# Designing a nanobody against a lactococcal DUF956 protein

The target was a DUF956 family protein from Lactococcus sp. NH2-7C: MELTAAASALIGAAVSGKLELGDEGFVFHYGKQNGGSSLFFAWSEIDKLELSISFRGRLKKIFAVFVRGNVFRFTSDEVSPILKLMRERIGSSKMIRARNLFSPFVIFGK

The starting binder was a nanobody (VHH) of 123 residues: QVQLVESGGGLVQAGGSLRLSCAASGATLSRYVVTWFRQAPGKEREFVAAVGKSGSFTTYLPSVKGRFTISRDNAKNTVYLQMSSLKPEDTAVYYCGGKRQSGYVNLDDPDYWGQGTQVTVSS

Backbone model:
């Protein structure tokens, strides 16, 4: 199952781009005006995904991908279908709720 | 010693087809994400297509999507770029590059590059 979605990533600064999810992994494309690059993440290399849920139970638009000691944070209006597909690929045991309990953004975010 | 060698380039009329090959020695390509790039004179190098280790994931430059197909044959240690419906703007030197998959991979920064093969598309 494939999915293409607009997304932003926090790579030093916030950059706008596109996620393209496929059978082997996903790629994040961003334009040359931001340094120009495509980052590929194989499902088999992902250690875990952290998702954020507000104290009212709403899924926030941000998620983090942990890969071999690196963390990549993405935002997308399509976070729900993105995370559903990622869960199907890496398994529910690797889908972790963020433990940032002392952050005002986690507590007071939307 | 890892070496990548491109082949299959040449002169072709607009609307024609070519198949480029990227053959590796000194490494097993099945551990690598392979990317094709191209560079025309006076232009910056441009991403064209990439294929994941198994061959089941591919991504393309929008202007070539539907005309070019990247594939791999891990038994032959070779990656291909099938180019169809070629246009004069596809004229460039085409390079393959390999990046070993370890965590995430920056597709624009391969560890190894080939020498390139010239593709020229005439009107």
């Amino acid at each position: 199952m494939e999915l293409t979605a607009a997304a932003s990533a926090l790579i030093g600064a916030a950059v706008s781009g596109k996620l393209e999810l496929g059978d082997e992994g996903f790629v994040f494309h961003y334009g040359k005006q931001n340094g120009g690059s495509s980052l590929f993440f194989a499902w088999s290399e992902i250690d875990k995904l952290e998702l954020s849920i507000s104290f009212r139970g709403r899924l926030k638009k941000i998620f983090a991908v942990f890969v071999r000691g690196n963390v990549f944070r993405f935002t997308s209006d399509e976070v729900s279908p993105i995370l559903k597909l990622m869960r199907e690929r890496i398994g529910s045991s690797k889908m972790i709720r963020a433990r940032n309990l002392f952050s005002p953004f986690v507590i007071f975010g939307k | 010693q890892v070496q990548l060698v491109e082949s299959g380039g040449g002169l072709v009329q607009a609307g024609g087809s070519l198949r480029l090959s990227c053959a590796a020695s000194g490494a097993t390509l099945s551990r690598y994400v392979v990317t094709w790039f191209r560079q025309a004179p006076g232009k910056e190098r441009e991403f064209v297509a990439a294929v994941g280790k198994s061959g089941s994931f591919t991504t393309y430059l929008p202007s070539v999507k539907g005309r070019f197909t990247i594939s791999r044959d891990n038994a032959k240690n070779t990656v291909y770029l099938q180019m169809s419906s070629l246009k004069p703007e596809d004229t460039a030197v085409y390079y393959c590059g390999g990046k070993r998959q370890s965590g995430y991979v920056n597709l624009d920064d391969p560890d190894y590059w080939g020498q390139g093969t010239q593709v020229t598309v005439s009107s």

Residues are numbered sequentially along each chain, not by an antibody scheme. All structures and binding changes described here were computed, not observed in experiments.

The site consisted mainly of target strands and their adjoining loops. The binder's CDR2 met the target's Gly22–Gly25 loop and the nearby Glu20, Val27 and His29. CDR3 ran along the target's Ser37–Phe41 strand and reached Glu45, Val67, Asn70 and Phe72. Both CDRs touched the target's Phe40.

Each design was made from, and compared with, the best one so far, called the reference.

## CDR2 and the target's Glu24 loop

The first design put leucine in place of Phe57, whose ring lay against the target's Gly22, Glu24, Gly25, Val27 and Phe40. By the model's reckoning, this variant bound more weakly than the reference. Leucine added a backbone hydrogen bond to Glu24 but lost Gly22. It probably covered less surface than the ring without offering a polar side chain in return.

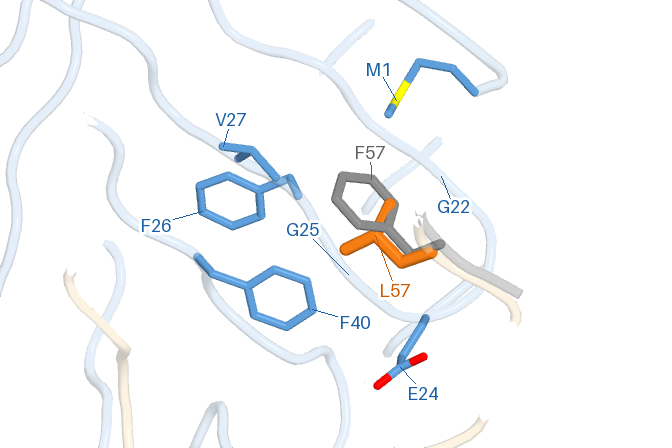
Leucine (orange) in place of Phe57 (gray), with the target's Gly22, Glu24, Val27 and Phe40 in blue. Each close-up shows one of several predicted models, with close polar atoms joined by dashes; only those that persist from model to model count as bonds in the text.

Glutamine in place of Phe57 was tested against the same surface. Predicted engagement of the target intensified, and this design became the reference. Gln57 gave up Val27 and Phe40 but hydrogen-bonded to the backbone of the target's Asp23, Glu24 and Gly25, while the binder's Gly55 and Ser56 gained bonds to Glu24. An exposed loop offers free backbone groups, which an amide seems to use better than a hydrocarbon can.

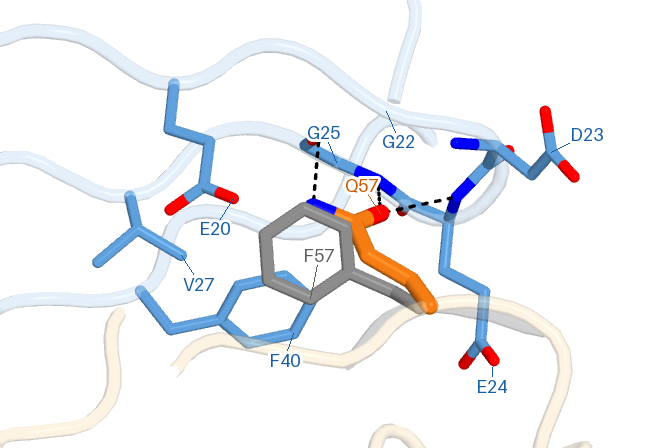
Glutamine in place of Phe57, beside the target's Asp23, Glu24 and Gly25.

## Backbone contacts in CDR2 and CDR3

Histidine in place of Ser54 was paired with lysine in place of Gly103. The serine had bonded to the target's Glu24 through both side chain and backbone, and the glycine backbone to Glu45. Computed affinity was greatly reduced, and the model could not place the binder reliably. Larger side chains may have disturbed either anchor.

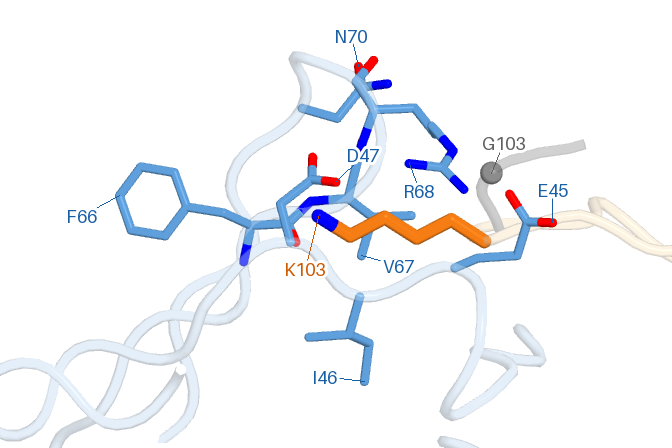
Lysine in place of Gly103, laid onto the reference pose near the target's Glu45, Val67 and Arg68.

Proline in place of Leu107 altered a residue that rested on the target's Ser38 and Phe40 and shared a backbone hydrogen bond with Ser38. Carrying it, the binder was predicted to be far weaker, and its position became uncertain. Proline has no amide hydrogen and restricts the backbone, so it probably disrupted pairing with the target strand.

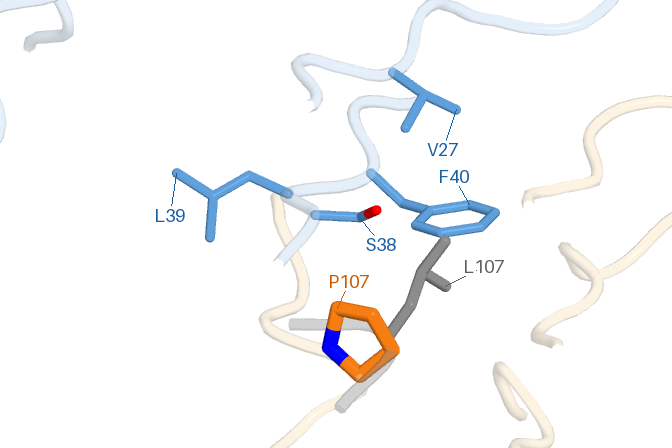
Proline in place of Leu107, near the target's Ser38 and Phe40.

The next design combined alanine in place of Gly55 with asparagine in place of Thr58. The glycine backbone had bonded to the target's Glu24, whereas the threonine only grazed Glu20. Modelled binding got much worse, with no dependable arrangement of the complex. Glycine may permit a turn that alanine strains, but asparagine could equally have been responsible.

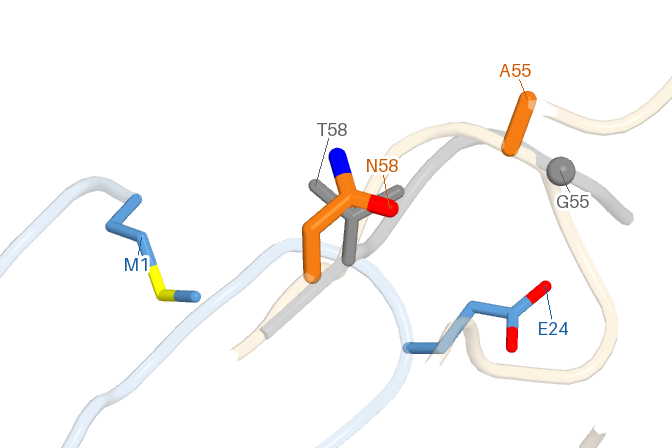
Alanine in place of Gly55 and asparagine in place of Thr58, with the target's Met1 and Glu24.

## The flanks of the site

Isoleucine was introduced in place of both Thr59 and Tyr104. The threonine had hydrogen-bonded to the target's Glu20 and His29, and the tyrosine lay among Leu39, Phe41, Asn70 and Phe72. The pair appeared detrimental to predicted binding. Ile59 traded its hydrogen bonds for contact with Val27, and Ile104 kept the hydrophobic neighbours, exchanging Asn70 for Val67. The cost could have come from the missing bonds, the missing ring or both.

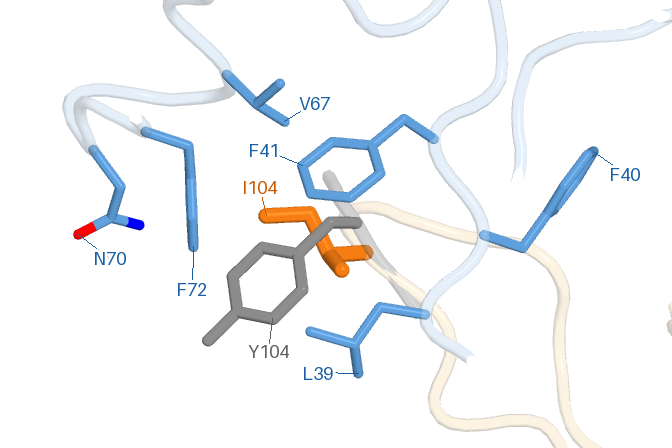
Isoleucine in place of Tyr104, among the target's Leu39, Phe41, Val67 and Phe72.

Arginine was then put in place of both Lys53, whose backbone bonded to the target's Glu24, and Ser102, which brushed Glu45. By the model's reckoning this was a stronger binder, and it became the reference. Arg53 kept the backbone bond and added a hydrogen bond to the target's Ser44 and a salt bridge with Glu45. Arg102 made little contact, and Gly55 and Ser56 lost their bonds to Glu24. Arginine's reach and the added positive charge plausibly suited this acidic patch, though neither mutation was tested alone.

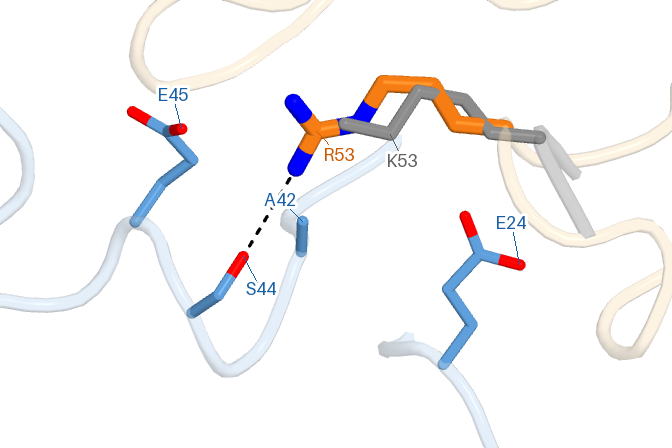
Arginine in place of Lys53, with the target's Glu24, Ser44 and Glu45.

Serine in place of Gly52 accompanied leucine in place of Gly103. The first glycine scarcely reached the target's Glu24 and Phe40, while the second made the backbone bond to Glu45. Predicted engagement waned sharply. Ser52 bonded to Glu24, but Leu103 lay against Val67 and Arg68 without the Glu45 bond, and Arg53 lost Ser44 and Glu45. A side chain at position 103 may have pushed CDR3 off its anchor.

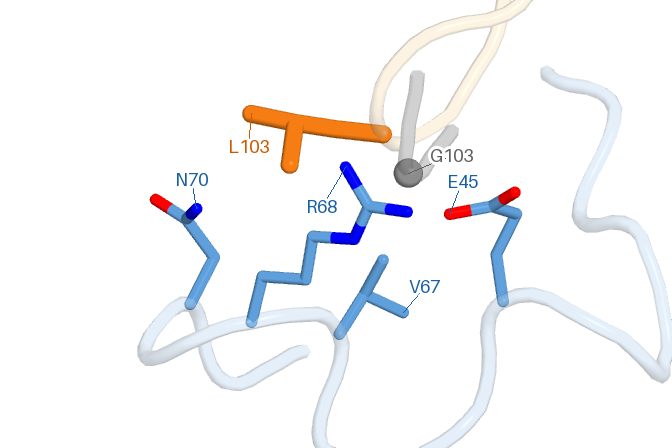
Leucine in place of Gly103, with the target's Glu45, Val67 and Arg68.

Another design carried valine in place of Leu107 and tyrosine in place of Asp108. Both original residues had bonded to the backbone of the target's Ser38, and the leucine also touched Phe40. Computed affinity fell steeply. Val107 retained leucine's contacts, while Tyr108 spread over Gly35–Ser38, bonding to the Gly35 and Gly36 backbone instead of Ser38. The binder's Thr59 lost its bond to Glu20, and Gln101 its contact with Glu45. The bulky ring may have shifted the binder, though the contacts do not fully explain so large a loss.

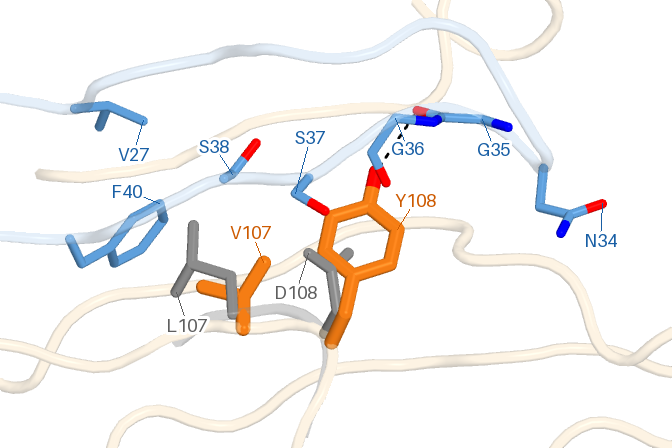
Valine in place of Leu107 and tyrosine in place of Asp108, along the target's Gly35–Ser38 and Phe40.

## CDR2 beside the target's Val27 and Phe40

Phenylalanine in place of Gly52 was combined with threonine in place of Gln57. The glycine had made almost no contact, whereas the glutamine bonded along the target's Asp23–Gly25 backbone. With these mutations, the binder was expected to be far weaker. Phe52 reached Val27 and Phe40, but Thr57 bonded only to Glu24, and Arg53 lost Ser44 and Glu45. Threonine was probably too short to span the loop.

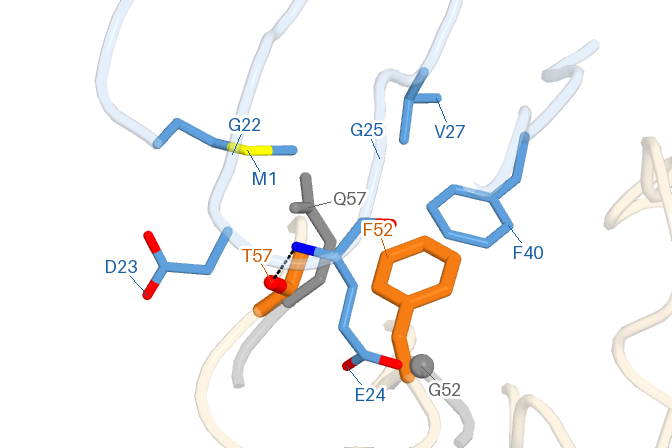
Phenylalanine in place of Gly52 and threonine in place of Gln57, near the target's Asp23–Gly25, Val27 and Phe40.

Asparagine in place of Gly52 came with histidine in place of Ser56, another marginal residue, which skimmed the target's Asp23 and Glu24. Modelled binding got worse. Asn52 bonded to Glu24 and touched Phe40, while His56 stayed peripheral. However, the binder's Val33 lost Phe40, and Arg53 lost its bonds to Glu24 and Ser44. The new contacts seem to have displaced existing ones.

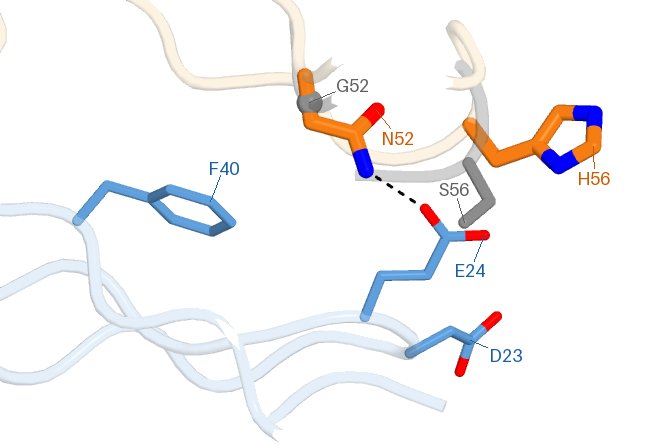
Asparagine in place of Gly52 and histidine in place of Ser56, with the target's Asp23, Glu24 and Phe40.

Alanine in place of the lightly engaged Gly52 was paired with histidine in place of Thr59, the partner of the target's Glu20 and His29. Together they appeared roughly inconsequential for predicted binding, and the reference was retained. Ala52 touched Glu24 and Phe40, and His59 exchanged threonine's hydrogen bonds for contact with Val27. Either those bonds mattered little or the new packing offset their loss.

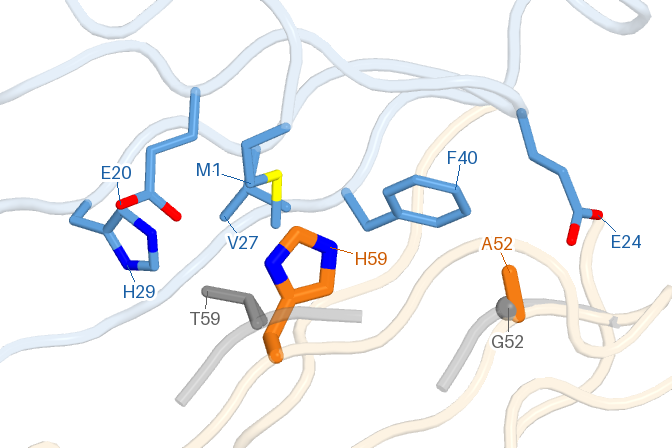
Alanine in place of Gly52 and histidine in place of Thr59, with the target's Glu20, Val27, His29 and Phe40.

Phenylalanine in place of Gly52 was next combined with alanine in place of Thr58. Neither original residue had more than glancing contact with the target. By the model's reckoning, the variant was a stronger binder, and it became the reference. Phe52 lay against the target's Glu24, Val27 and Phe40, the binder's Val105 gained Phe40, and Ala58 remained at the fringe near Glu20. The gain came even though Arg53 lost Ser44 and Glu45, and Gln57 lost Phe40. The ring plausibly covered the hydrophobic patch once served by Phe57, this time with Gln57 still holding the loop, although a contribution from Ala58 cannot be excluded.

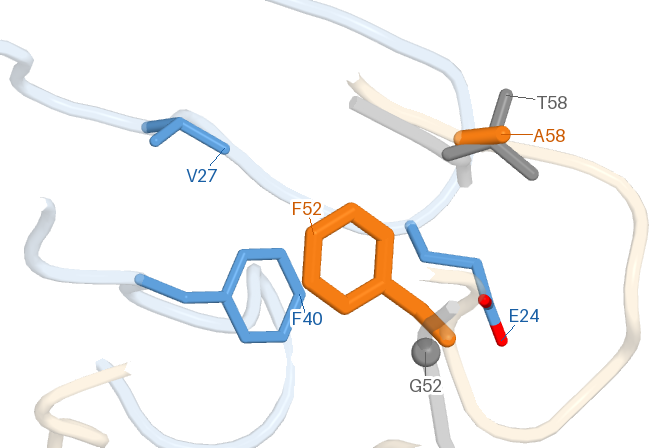
Phenylalanine in place of Gly52 and alanine in place of Thr58, with the target's Glu24, Val27 and Phe40.

## The central strand and its neighbours

Proline in place of Leu107 was tried on the new reference, where leucine still paired with the target's Ser38 and touched Phe40. Predicted engagement waned, though less severely than before. Pro107 kept Phe40 but lost Ser38, backbone bond included. The binder's Ala50 and Thr59 gained contact with Phe40, yet this apparently could not replace the strand pairing.

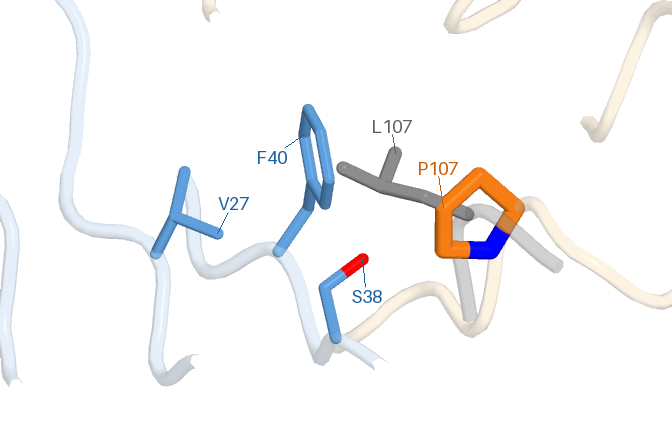
Proline in place of Leu107, with the target's Val27, Ser38 and Phe40.

Phenylalanine in place of Gln57 was joined by glycine in place of Arg102. The glutamine had bonded to the target's Asp23–Gly25 backbone, and the arginine now rested against the target's Arg68 despite their like charges. Computed affinity was greatly reduced. Phe57 touched Glu20, Gly22, Glu24, Val27 and Phe40 but made none of glutamine's hydrogen bonds, and Gly102 lost Arg68. This agreed with the earlier preference for glutamine, although the glycine may also have loosened CDR3.

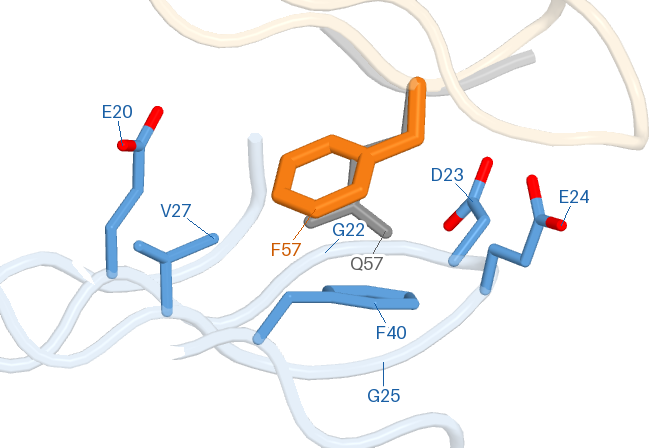
Phenylalanine in place of Gln57, beside the target's Gly22–Gly25, Val27 and Phe40.

Histidine in place of Ser54, a hydrogen-bonding partner of the target's Glu24, was combined with tyrosine in place of Leu107, which paired with Ser38. Carrying both, the binder was predicted to be weaker. His54 kept the backbone bond but not the side-chain bond. Tyr107 reached Val27 and still touched Phe40 and bonded to Ser38, though no longer backbone to backbone, and Thr59 lost its bond to His29. Extra bulk seems to have been a poor exchange for well-placed hydrogen bonds.

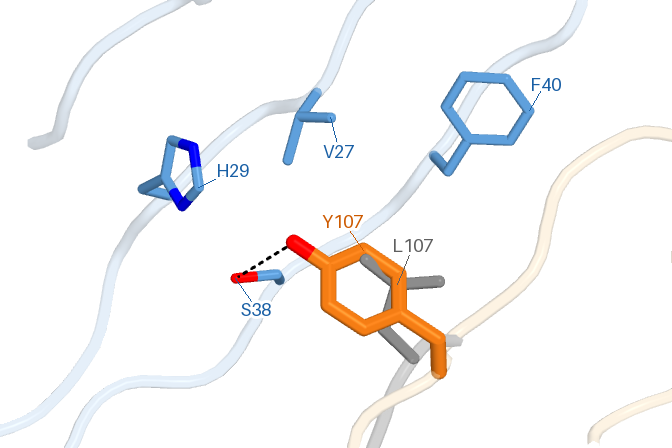
Tyrosine in place of Leu107, with the target's Val27, His29, Ser38 and Phe40.

## CDR3 near the target's Glu45 and Arg68

Tyrosine in place of Arg102, which lay against the target's Arg68, came with aspartate in place of Gly103, which bonded to Glu45. Modelled binding got worse. The Tyr102 backbone bonded to Arg68, and Asp103 touched that residue without forming a salt bridge. The Glu45 bond disappeared, as it had with leucine, again suggesting that position 103 had little room for a side chain.

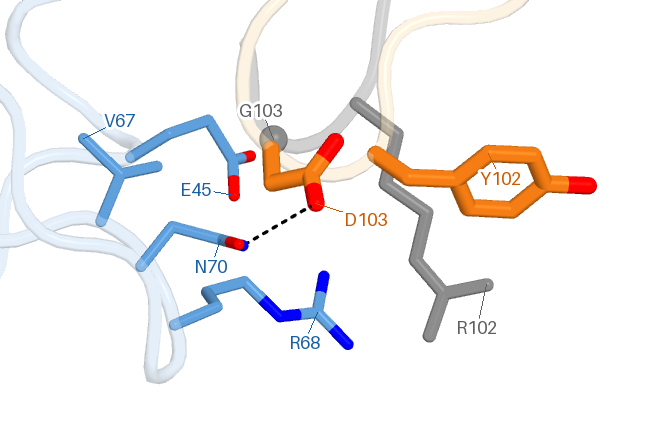
Tyrosine in place of Arg102 and aspartate in place of Gly103, with the target's Glu45 and Arg68.

Tyrosine in place of Gln101 was paired with aspartate in place of Arg102. The original residues had touched the target's Phe40 and Arg68, respectively. The combination appeared detrimental to predicted binding. Tyr101 kept Phe40 and added Ala42, but Asp102 hardly reached Arg68, and the binder's Gly103 switched its backbone bond from Glu45 to Ala42. Reversing the charge produced no salt bridge and may have been unfavorable so near Glu45.

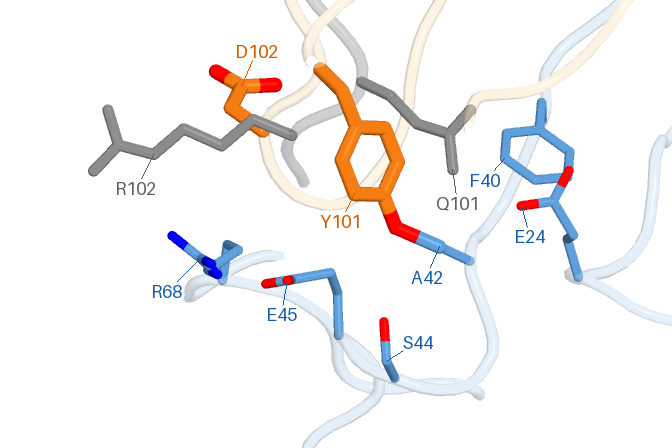
Tyrosine in place of Gln101 and aspartate in place of Arg102, with the target's Phe40, Ala42, Glu45 and Arg68.

## What the target asks of a binder

The best design carried Phe52, Arg53, Gln57, Ala58 and Arg102. It was predicted to bind far better than the starting nanobody, with a confidently modelled interface.

Its sequence was: QVQLVESGGGLVQAGGSLRLSCAASGATLSRYVVTWFRQAPGKEREFVAAVFRSGSQATYLPSVKGRFTISRDNAKNTVYLQMSSLKPEDTAVYYCGGKRQRGYVNLDDPDYWGQGTQVTVSS

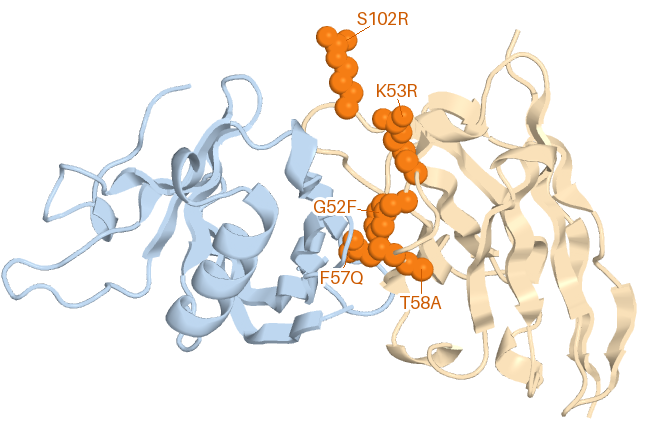
The final complex, with the target pale blue, the binder pale orange and side chains that differ from the start as orange spheres.

In CDR2, the predictions favor a division of labor. A long, neutral amide at position 57 bonds to the target's Asp23–Gly25 backbone, the best-supported gain because it was tested alone. Alongside that glutamine, an aromatic ring at 52 covers Val27 and Phe40. Small residues at 54 and 55 seem to suit the turn around Glu24, and threonine at 59 serves Glu20 and His29, although it may be replaceable. The arginines at 53 and 102 were favored as a pair, but the Arg53 salt bridge was absent from the best design.

In CDR3, the predictions favor keeping the backbone of Val105 and Leu107 paired with the target's Phe40 and Ser38. They also favor retaining Gly103 beside Glu45, Tyr104 against Leu39, Phe41 and Phe72, and Asp108 at Ser38, though these were only mutated in combinations.

The predictions argue against proline at 107, hydrophobic or short residues at 57, and side chains at 103. More generally, designs that added contacts while giving up backbone hydrogen bonds to the target's Glu24 loop or central strand tended to fare poorly.